# Fitting a nanobody to a methionine-rich surface

How does a binder grip a surface built largely from flexible methionines, small helical residues and cysteine-bearing loops, with lysine and arginine scattered among them? That is the problem this site on a putative zinc ribbon domain-containing protein poses for a nanobody. All structures and binding effects here are computed predictions, not measurements.

Target sequence: MDQTTKQMCESCGMPTDDKTSSKFDTRYCIYCQDQNTRVLKSKKEVREGSIQAAMRLMNKSRKEAEKMADEMMSKLPRWQTQKRIS

Starting nanobody: DVQLVESGGGLVQAGGSLRLSCAASGFTLRYYYMYWGRQAPGKGREWVSGIWEAIGFIAYASSVKGRFTISRDNAKNTLYLQMNNLKPEDTALYYCAKLRGGFFHVEDADEYVYWGQGTQVTVSS

Folding the sequences together gives this model.
Amino acid sequence: MDQTTKQMCESCGMPTDDKTSSKFDTRYCIYCQDQNTRVLKSKKEVREGSIQAAMRLMNKSRKEAEKMADEMMSKLPRWQTQKRIS
Amino acid sequence: DVQLVESGGGLVQAGGSLRLSCAASGFTLRYYYMYWGRQAPGKGREWVSGIWEAIGFIAYASSVKGRFTISRDNAKNTLYLQMNNLKPEDTALYYCAKLRGGFFHVEDADEYVYWGQGTQVTVSS
Repeated sequence: MDQTTKQMCESCGMPTDDKTSSKFDTRYCIYCQDQNTRVLKSKKEVREGSIQAAMRLMNKSRKEAEKMADEMMSKLPRWQTQKRIS
Repeated sequence: DVQLVESGGGLVQAGGSLRLSCAASGFTLRYYYMYWGRQAPGKGREWVSGIWEAIGFIAYASSVKGRFTISRDNAKNTLYLQMNNLKPEDTALYYCAKLRGGFFHVEDADEYVYWGQGTQVTVSS
């Protein structure tokens, strides 16, 4: 299995392969784009997932987790307005 | 398969330093959120520091910020924790961890964490 270069979900950063990439848009993983409806998770939904991870796995308060989620998401292509404008 | 092997622990005086290593195999470390945790006797697991190189993210628990530095060597597929100015309260079993699923999908993709057996750090006064 090739482990040197992987495509990453532009919405959540998860490394993807043929099984976990969306069949509708390979920029996204199957967890961010519903494979039945083609609907992408909203920013609010992706953000909430990150908040829950930070609270559960890193013992952050909700306030701390929100700050961390916003920082992480600002570094992902889907949420960077400069890339979408240029 | 995924394997994580920690090393570099030991007995050290308060104020001293140690560098922990976590050799990873079965995946390419730089693509995943990786972290160090620790567990002291009689306490629950505590997150210490995390790195997600693919998005340029590094974070520290407040109890170790300024004293510990997380880093990696991608050529060796190895994660490091440099621990300086160690205190007796840093005494714990230290382990590195990788999420099975994506960080943002803890509830959807099962949050199971791969972790190693750990390396003991004991800080004497």

Numbering is sequential along each chain, not by an antibody scheme. Each variant is made from the parent sequence, the best design so far.

## p.Tyr31Gln/p.Phe57Arg

Binder Tyr31, in CDR1, lies against target Thr5, Lys6 and Pro15, while Phe57, in CDR2, covers target Met68, Glu71 and Met72. With both mutated, predicted binding deteriorates sharply. No reliable pose emerges. Losing aromatic packing is a plausible cause, but neither mutation can be singled out.

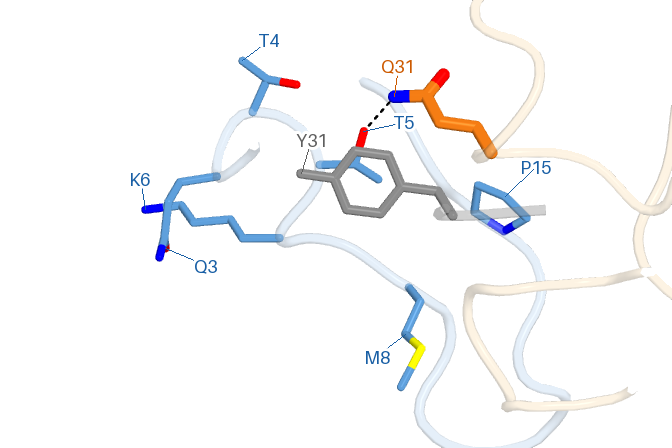
Binder p.Tyr31Gln, old side chain gray and new orange, with target residues including Thr5, Lys6 and Pro15 in blue. Throughout, dashed lines are the polar contacts of just the one model drawn; the discussion ignores those that don't recur across predictions.

## p.His105Arg

His105, in CDR3, touches target Cys12, Cys29 and Tyr31. Arginine leaves the nanobody a weaker predicted binder. It keeps only target Tyr31, and binder Phe103 loses target Ser50, suggesting that the compact ring suits this loop better.

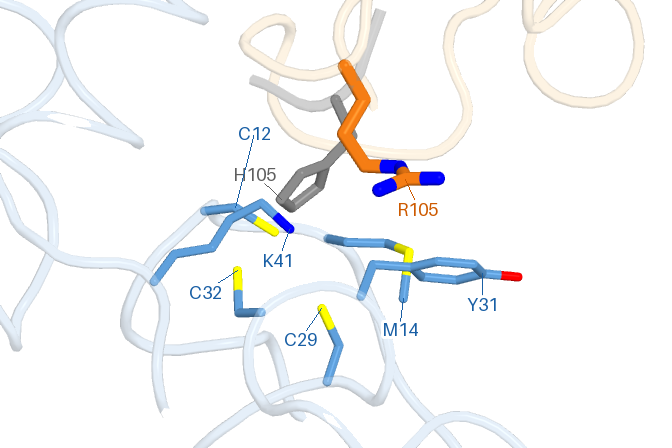
Binder p.His105Arg beside target Cys12, Cys29 and Tyr31.

## p.Glu107Arg

Glu107, in CDR3, has no steady target contact. Compared with the parent sequence, the arginine variant gains predicted affinity and is carried forward. Arg107 only grazes the like-charged target Arg56, while binder Tyr33 and His105 lose target Met58 and Cys29, respectively. These contacts do not explain the gain.

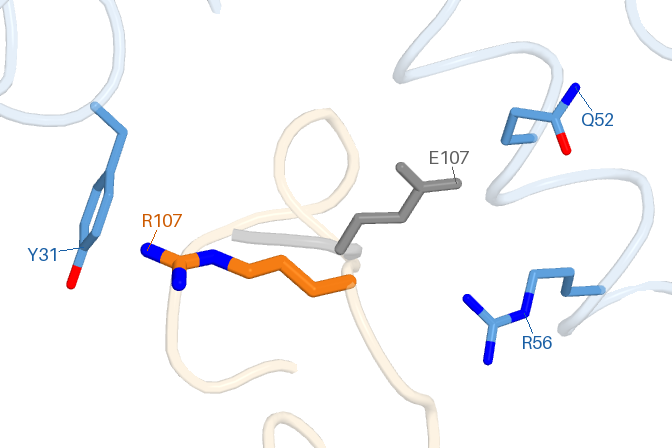
Binder p.Glu107Arg with target Tyr31, Gln52 and Arg56.

## p.Tyr32Ile/p.Val113Gln

Tyr32, in CDR1, rests on target Pro15, and Val113, in CDR3, brushes target Leu57. Computationally, the double variant binds less favorably than its parent. Ile32 scarcely reaches Pro15 and Gln113 has no steady partner, although binder Ile55 gains target Met8. Losing ring-on-proline packing may contribute.

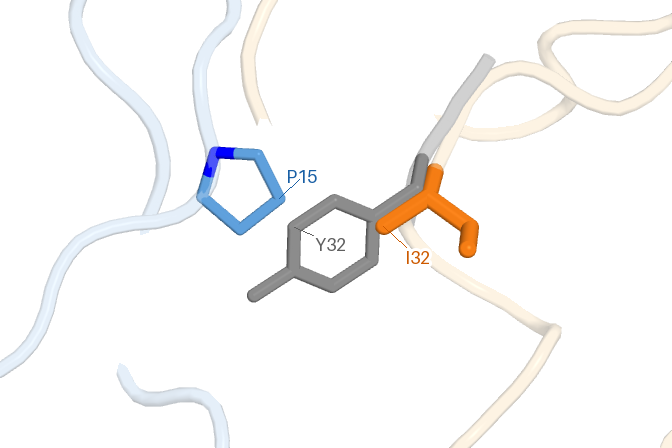
Binder p.Tyr32Ile beside target Pro15.

## p.His105Arg alongside Arg107

In the current parent, His105 touches target Cys12 and Tyr31. With arginine, predicted binding again deteriorates. Only the Tyr31 contact survives, and binder Val106 leaves target Ala53, so the longer side chain may disturb neighboring packing.

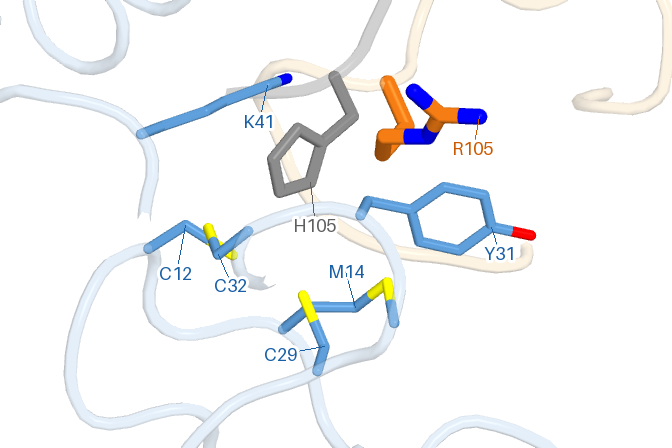
Binder p.His105Arg with target Cys12, Met14 and Tyr31.

## p.Ile55Asp/p.Gly101Trp

Ile55, in CDR2, sits against target Met72 and Lys75, and Gly101, in CDR3, skims target Met14. These mutations leave a far weaker predicted binder, with no dependable pose. A carboxylate against methionine or an indole replacing glycine could each be responsible.

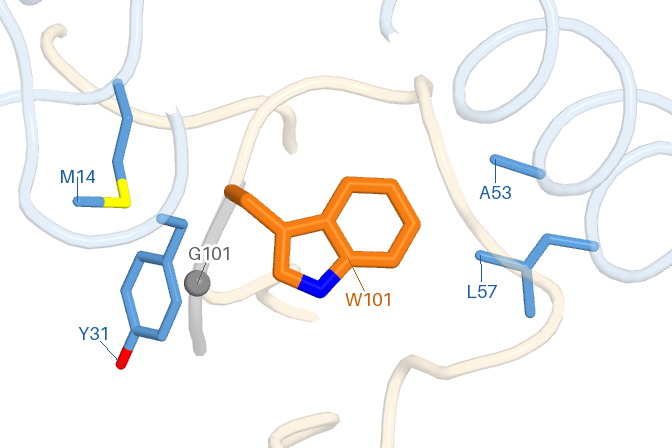
Binder p.Gly101Trp, laid onto the earlier design's pose, with target Met14, Tyr31, Ala53 and Leu57.

## p.Phe104Trp

Phe104, in CDR3, nestles among target Cys12, Val46, Ser50, Met72, Met73 and Leu76. Against the parent sequence, the tryptophan variant shows a large loss of predicted affinity. It cannot be placed with confidence, perhaps because this mostly nonpolar pocket cannot accommodate the larger ring.

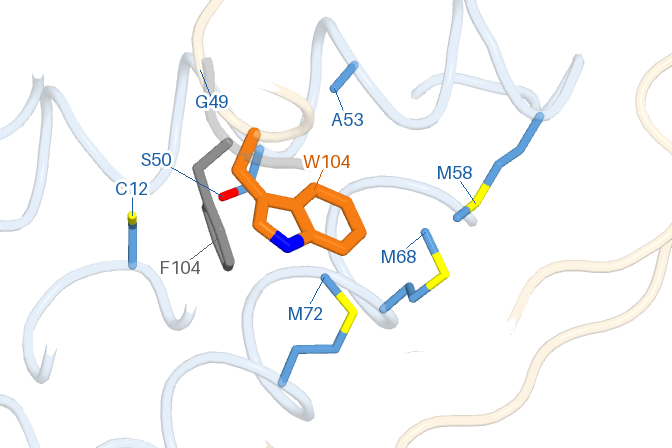
Binder p.Phe104Trp with target Cys12, Ser50 and Met72.

## p.Ile55Tyr

Binder Ile55, against target Met72 and Lys75, now changes alone. Computationally, the tyrosine variant binds much less favorably. Tyr55 keeps Met72 and hydrogen-bonds to the target Gly13 backbone, but binder Gly56 loses its backbone hydrogen bond to Lys75. Binder Phe103 and Phe104 also lose target Met72 and Leu76, respectively. The new bond apparently cannot pay for that rearrangement.

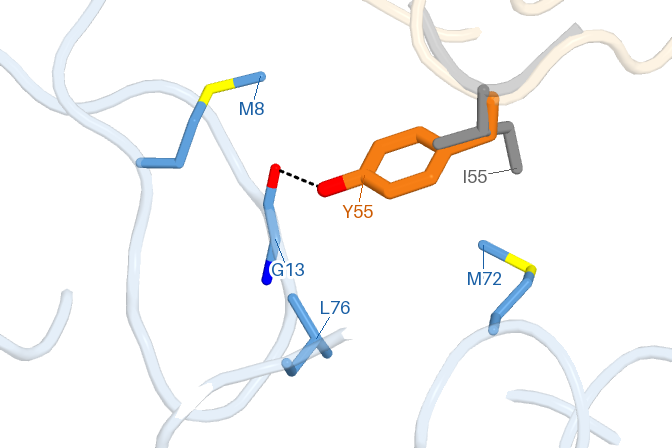
Binder p.Ile55Tyr, with the old binder laid onto the new pose, near target Gly13, Met72 and Leu76.

## p.Gly102Pro/p.His105Arg

In CDR3, Gly102 grazes target Met14, and His105 meets target Cys12 and Tyr31. With this pair, predicted binding improves, and both mutations are kept. Pro102 lies against target Cys12, Met14 and Tyr31, while Arg105 retains Tyr31. Binder Phe104 trades target Met73 and Leu76 for Cys32 and Lys41. Proline may reshape the loop and cover the cysteine that arginine leaves.

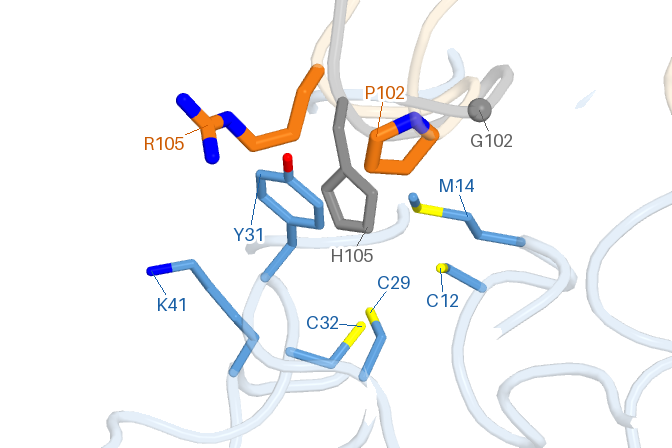
Binder p.Gly102Pro/p.His105Arg with target Cys12, Met14, Tyr31 and Lys41.

## p.Arg105His/p.Arg107Lys

Binder Arg105 contacts target Tyr31, and Arg107 brushes target Arg56. Mutating both leaves a much weaker predicted binder. His105 keeps Tyr31 and Lys107 makes a backbone hydrogen bond to Arg56. Binder Phe103 loses target Ala54, but other contacts appear, so the size of the drop is unexplained.

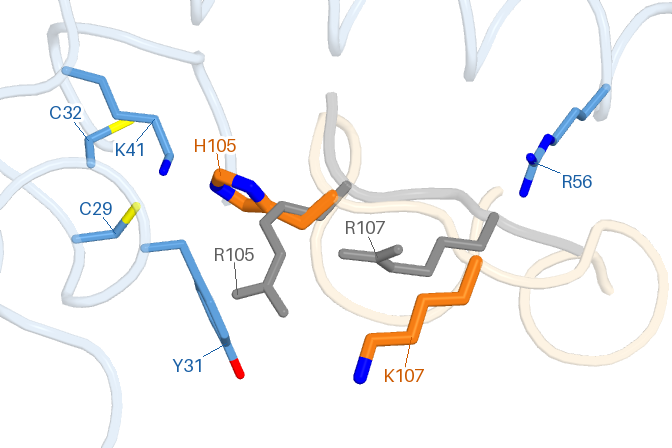
Binder p.Arg105His/p.Arg107Lys with target Tyr31, Lys41 and Arg56.

## p.Arg107Trp

Binder Arg107 makes only glancing contact with target Arg56. Compared with the parent sequence, the tryptophan variant shows essentially unchanged predicted affinity, so arginine stays. Trp107 spreads over target Gly49, Gln52, Ala53 and Arg56 and hydrogen-bonds to the Gly49 backbone. Extra contact evidently need not bring an advantage.

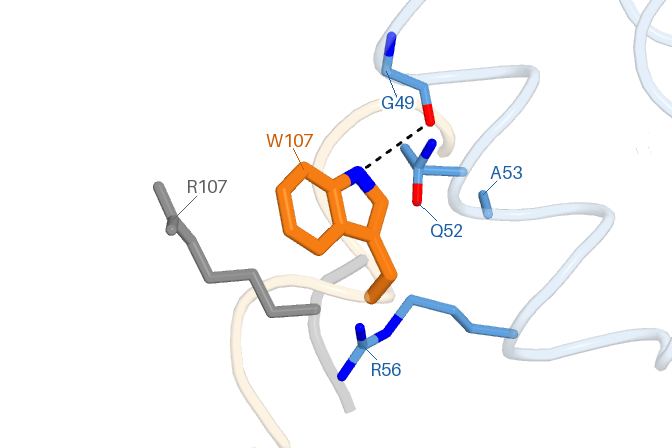
Binder p.Arg107Trp with target Gly49, Gln52, Ala53 and Arg56.

## p.Gly101Tyr/p.Phe103Ser

Binder Gly101 skims target Met14, while Phe103 sits among target Ser50, Ala53, Ala54, Met58 and Met72. Computationally, this variant binds far less favorably, without a trustworthy pose. Serine probably leaves a nonpolar hollow unfilled, though bulk at 101 could also be at fault.

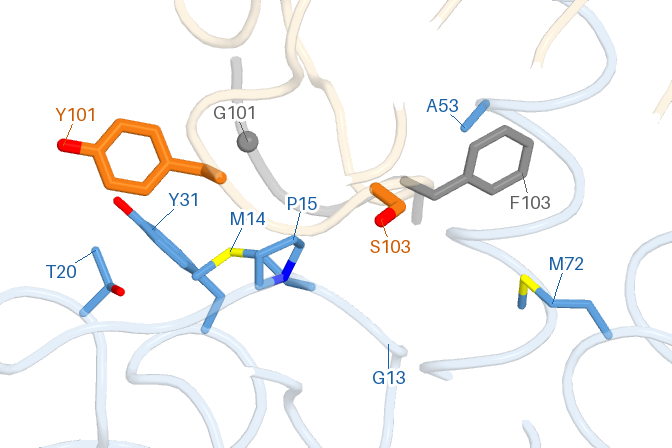
Binder p.Gly101Tyr/p.Phe103Ser with target Met14, Ala53 and Met72.

## p.Val106Leu

Val106, in CDR3, rests on target Ala53 and Leu57. With leucine, predicted binding holds about steady, and valine stays. Leu106 touches both only lightly, suggesting some tolerance along this helix.

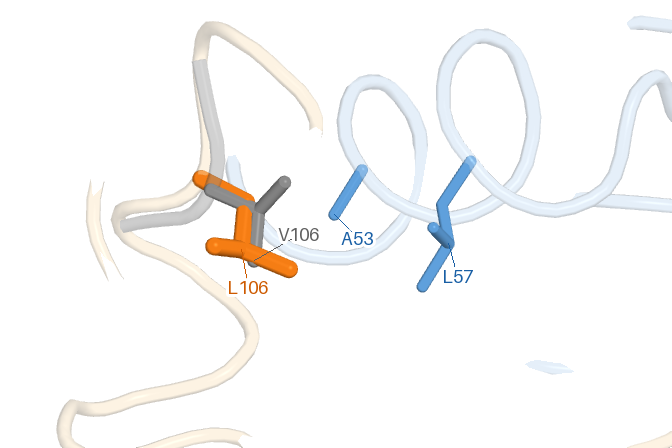
Binder p.Val106Leu beside target Ala53 and Leu57.

## p.Trp52Leu

Trp52, in CDR2, lies over target Gly13. Leucine leaves a far weaker predicted binder. It finds no steady contact, and binder Ile55 shifts from target Met72 to Met8. The broad indole probably reaches backbone left accessible by glycine, and may also brace CDR2.

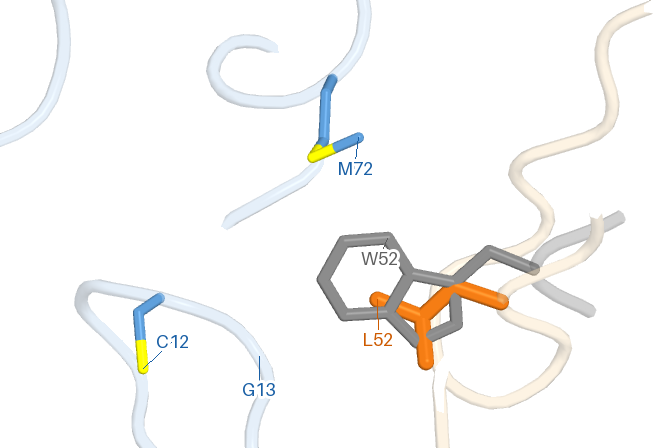
Binder p.Trp52Leu with target Cys12, Gly13 and Met72.

## p.Phe104Leu

Binder Phe104 now contacts target Cys12, Cys32, Lys41, Val46, Gly49 and Ser50. Relative to the parent sequence, the leucine variant shows a large predicted affinity loss and has no convincing pose. Together with p.Phe104Trp, this suggests that the pocket selects for the phenyl ring's size and shape, beyond hydrophobicity alone.

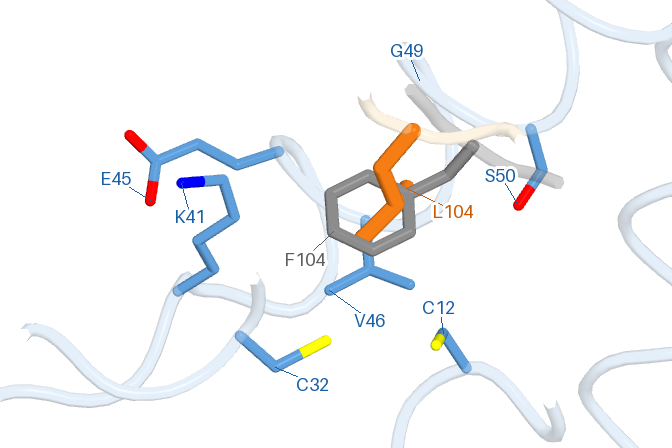
Binder p.Phe104Leu with target Cys12, Cys32, Lys41 and Val46.

## p.Ala109Pro

Ala109, in CDR3, has no persistent target contact. Computationally, the proline variant binds more favorably and becomes the parent sequence. Pro109 settles against target Leu57, plausibly adding nonpolar packing while restricting the loop's backbone.

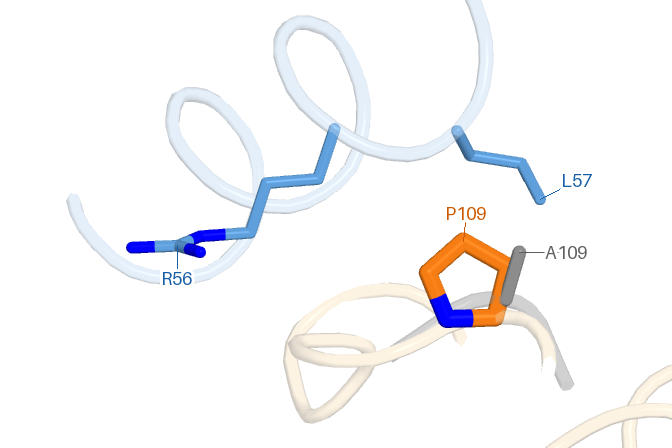
Binder p.Ala109Pro beside target Arg56 and Leu57.

## p.Arg105His

Binder Arg105, against target Tyr31, now reverts on its own. With histidine, predicted binding deteriorates sharply. His105 touches target Tyr31 and Lys41, but binder Pro102, Phe103 and Tyr35 lose target Cys12, Ala54 and Leu57, respectively. Since arginine is unfavorable in the Gly102 parents, its value probably depends on the loop shape that accompanies Pro102.

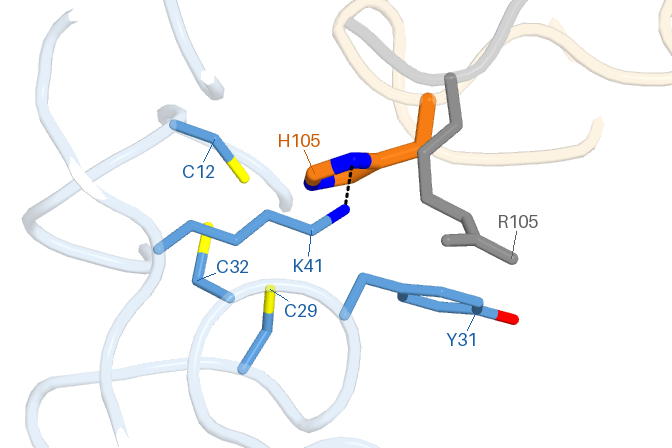
Binder p.Arg105His with target Cys12, Tyr31 and Lys41.

## p.Gly102Pro/p.His105Arg/p.Glu107Arg/p.Ala109Pro

The best design overall carries these four CDR3 mutations. It is predicted to bind far better than the starting nanobody, with a confidently modelled interface.

Final sequence: DVQLVESGGGLVQAGGSLRLSCAASGFTLRYYYMYWGRQAPGKGREWVSGIWEAIGFIAYASSVKGRFTISRDNAKNTLYLQMNNLKPEDTALYYCAKLRGPFFRVRDPDEYVYWGQGTQVTVSS

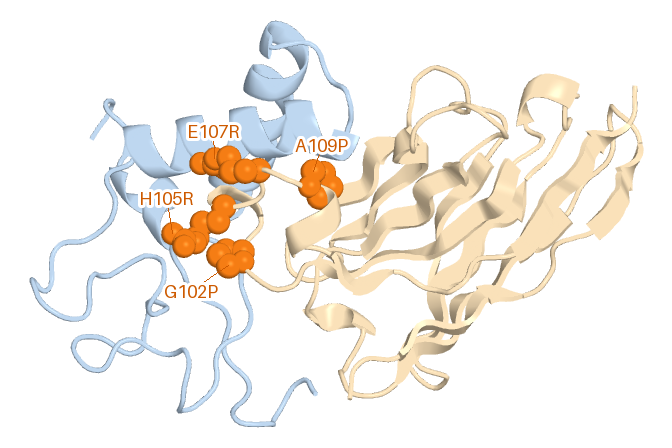
The final complex, target pale blue and binder pale orange, with side chains that differ from the start as orange spheres.

## What this target wants

The predictions favor closely fitted aromatic and aliphatic side chains. In CDR3, that means phenylalanine at 104, between the target's cysteine-bearing loops and Val46, while Phe103 spans the helical surface around target Ala53 and reaches Met58 and Met72. In CDR2, they favor Trp52 over target Gly13 and Ile55 against target Met72 and Lys75, preserving the binder's Gly56 backbone hydrogen bond. Binder Tyr31, Tyr32 and Phe57 extend the aromatic surface, although these, like Phe103, are mutated only in pairs.

The predictions also favor binder Pro102 together with Arg105, and Pro109 against target Leu57. Binder position 107 does as well with tryptophan as with arginine, which outperforms glutamate, and 106 accepts valine or leucine.

They argue against resizing binder Phe104, shrinking Trp52, placing tyrosine at 55 or restoring His105 beside Pro102, and less certainly against bulk at 101. A new hydrogen bond appears to be a poor trade when it unseats the surrounding packing.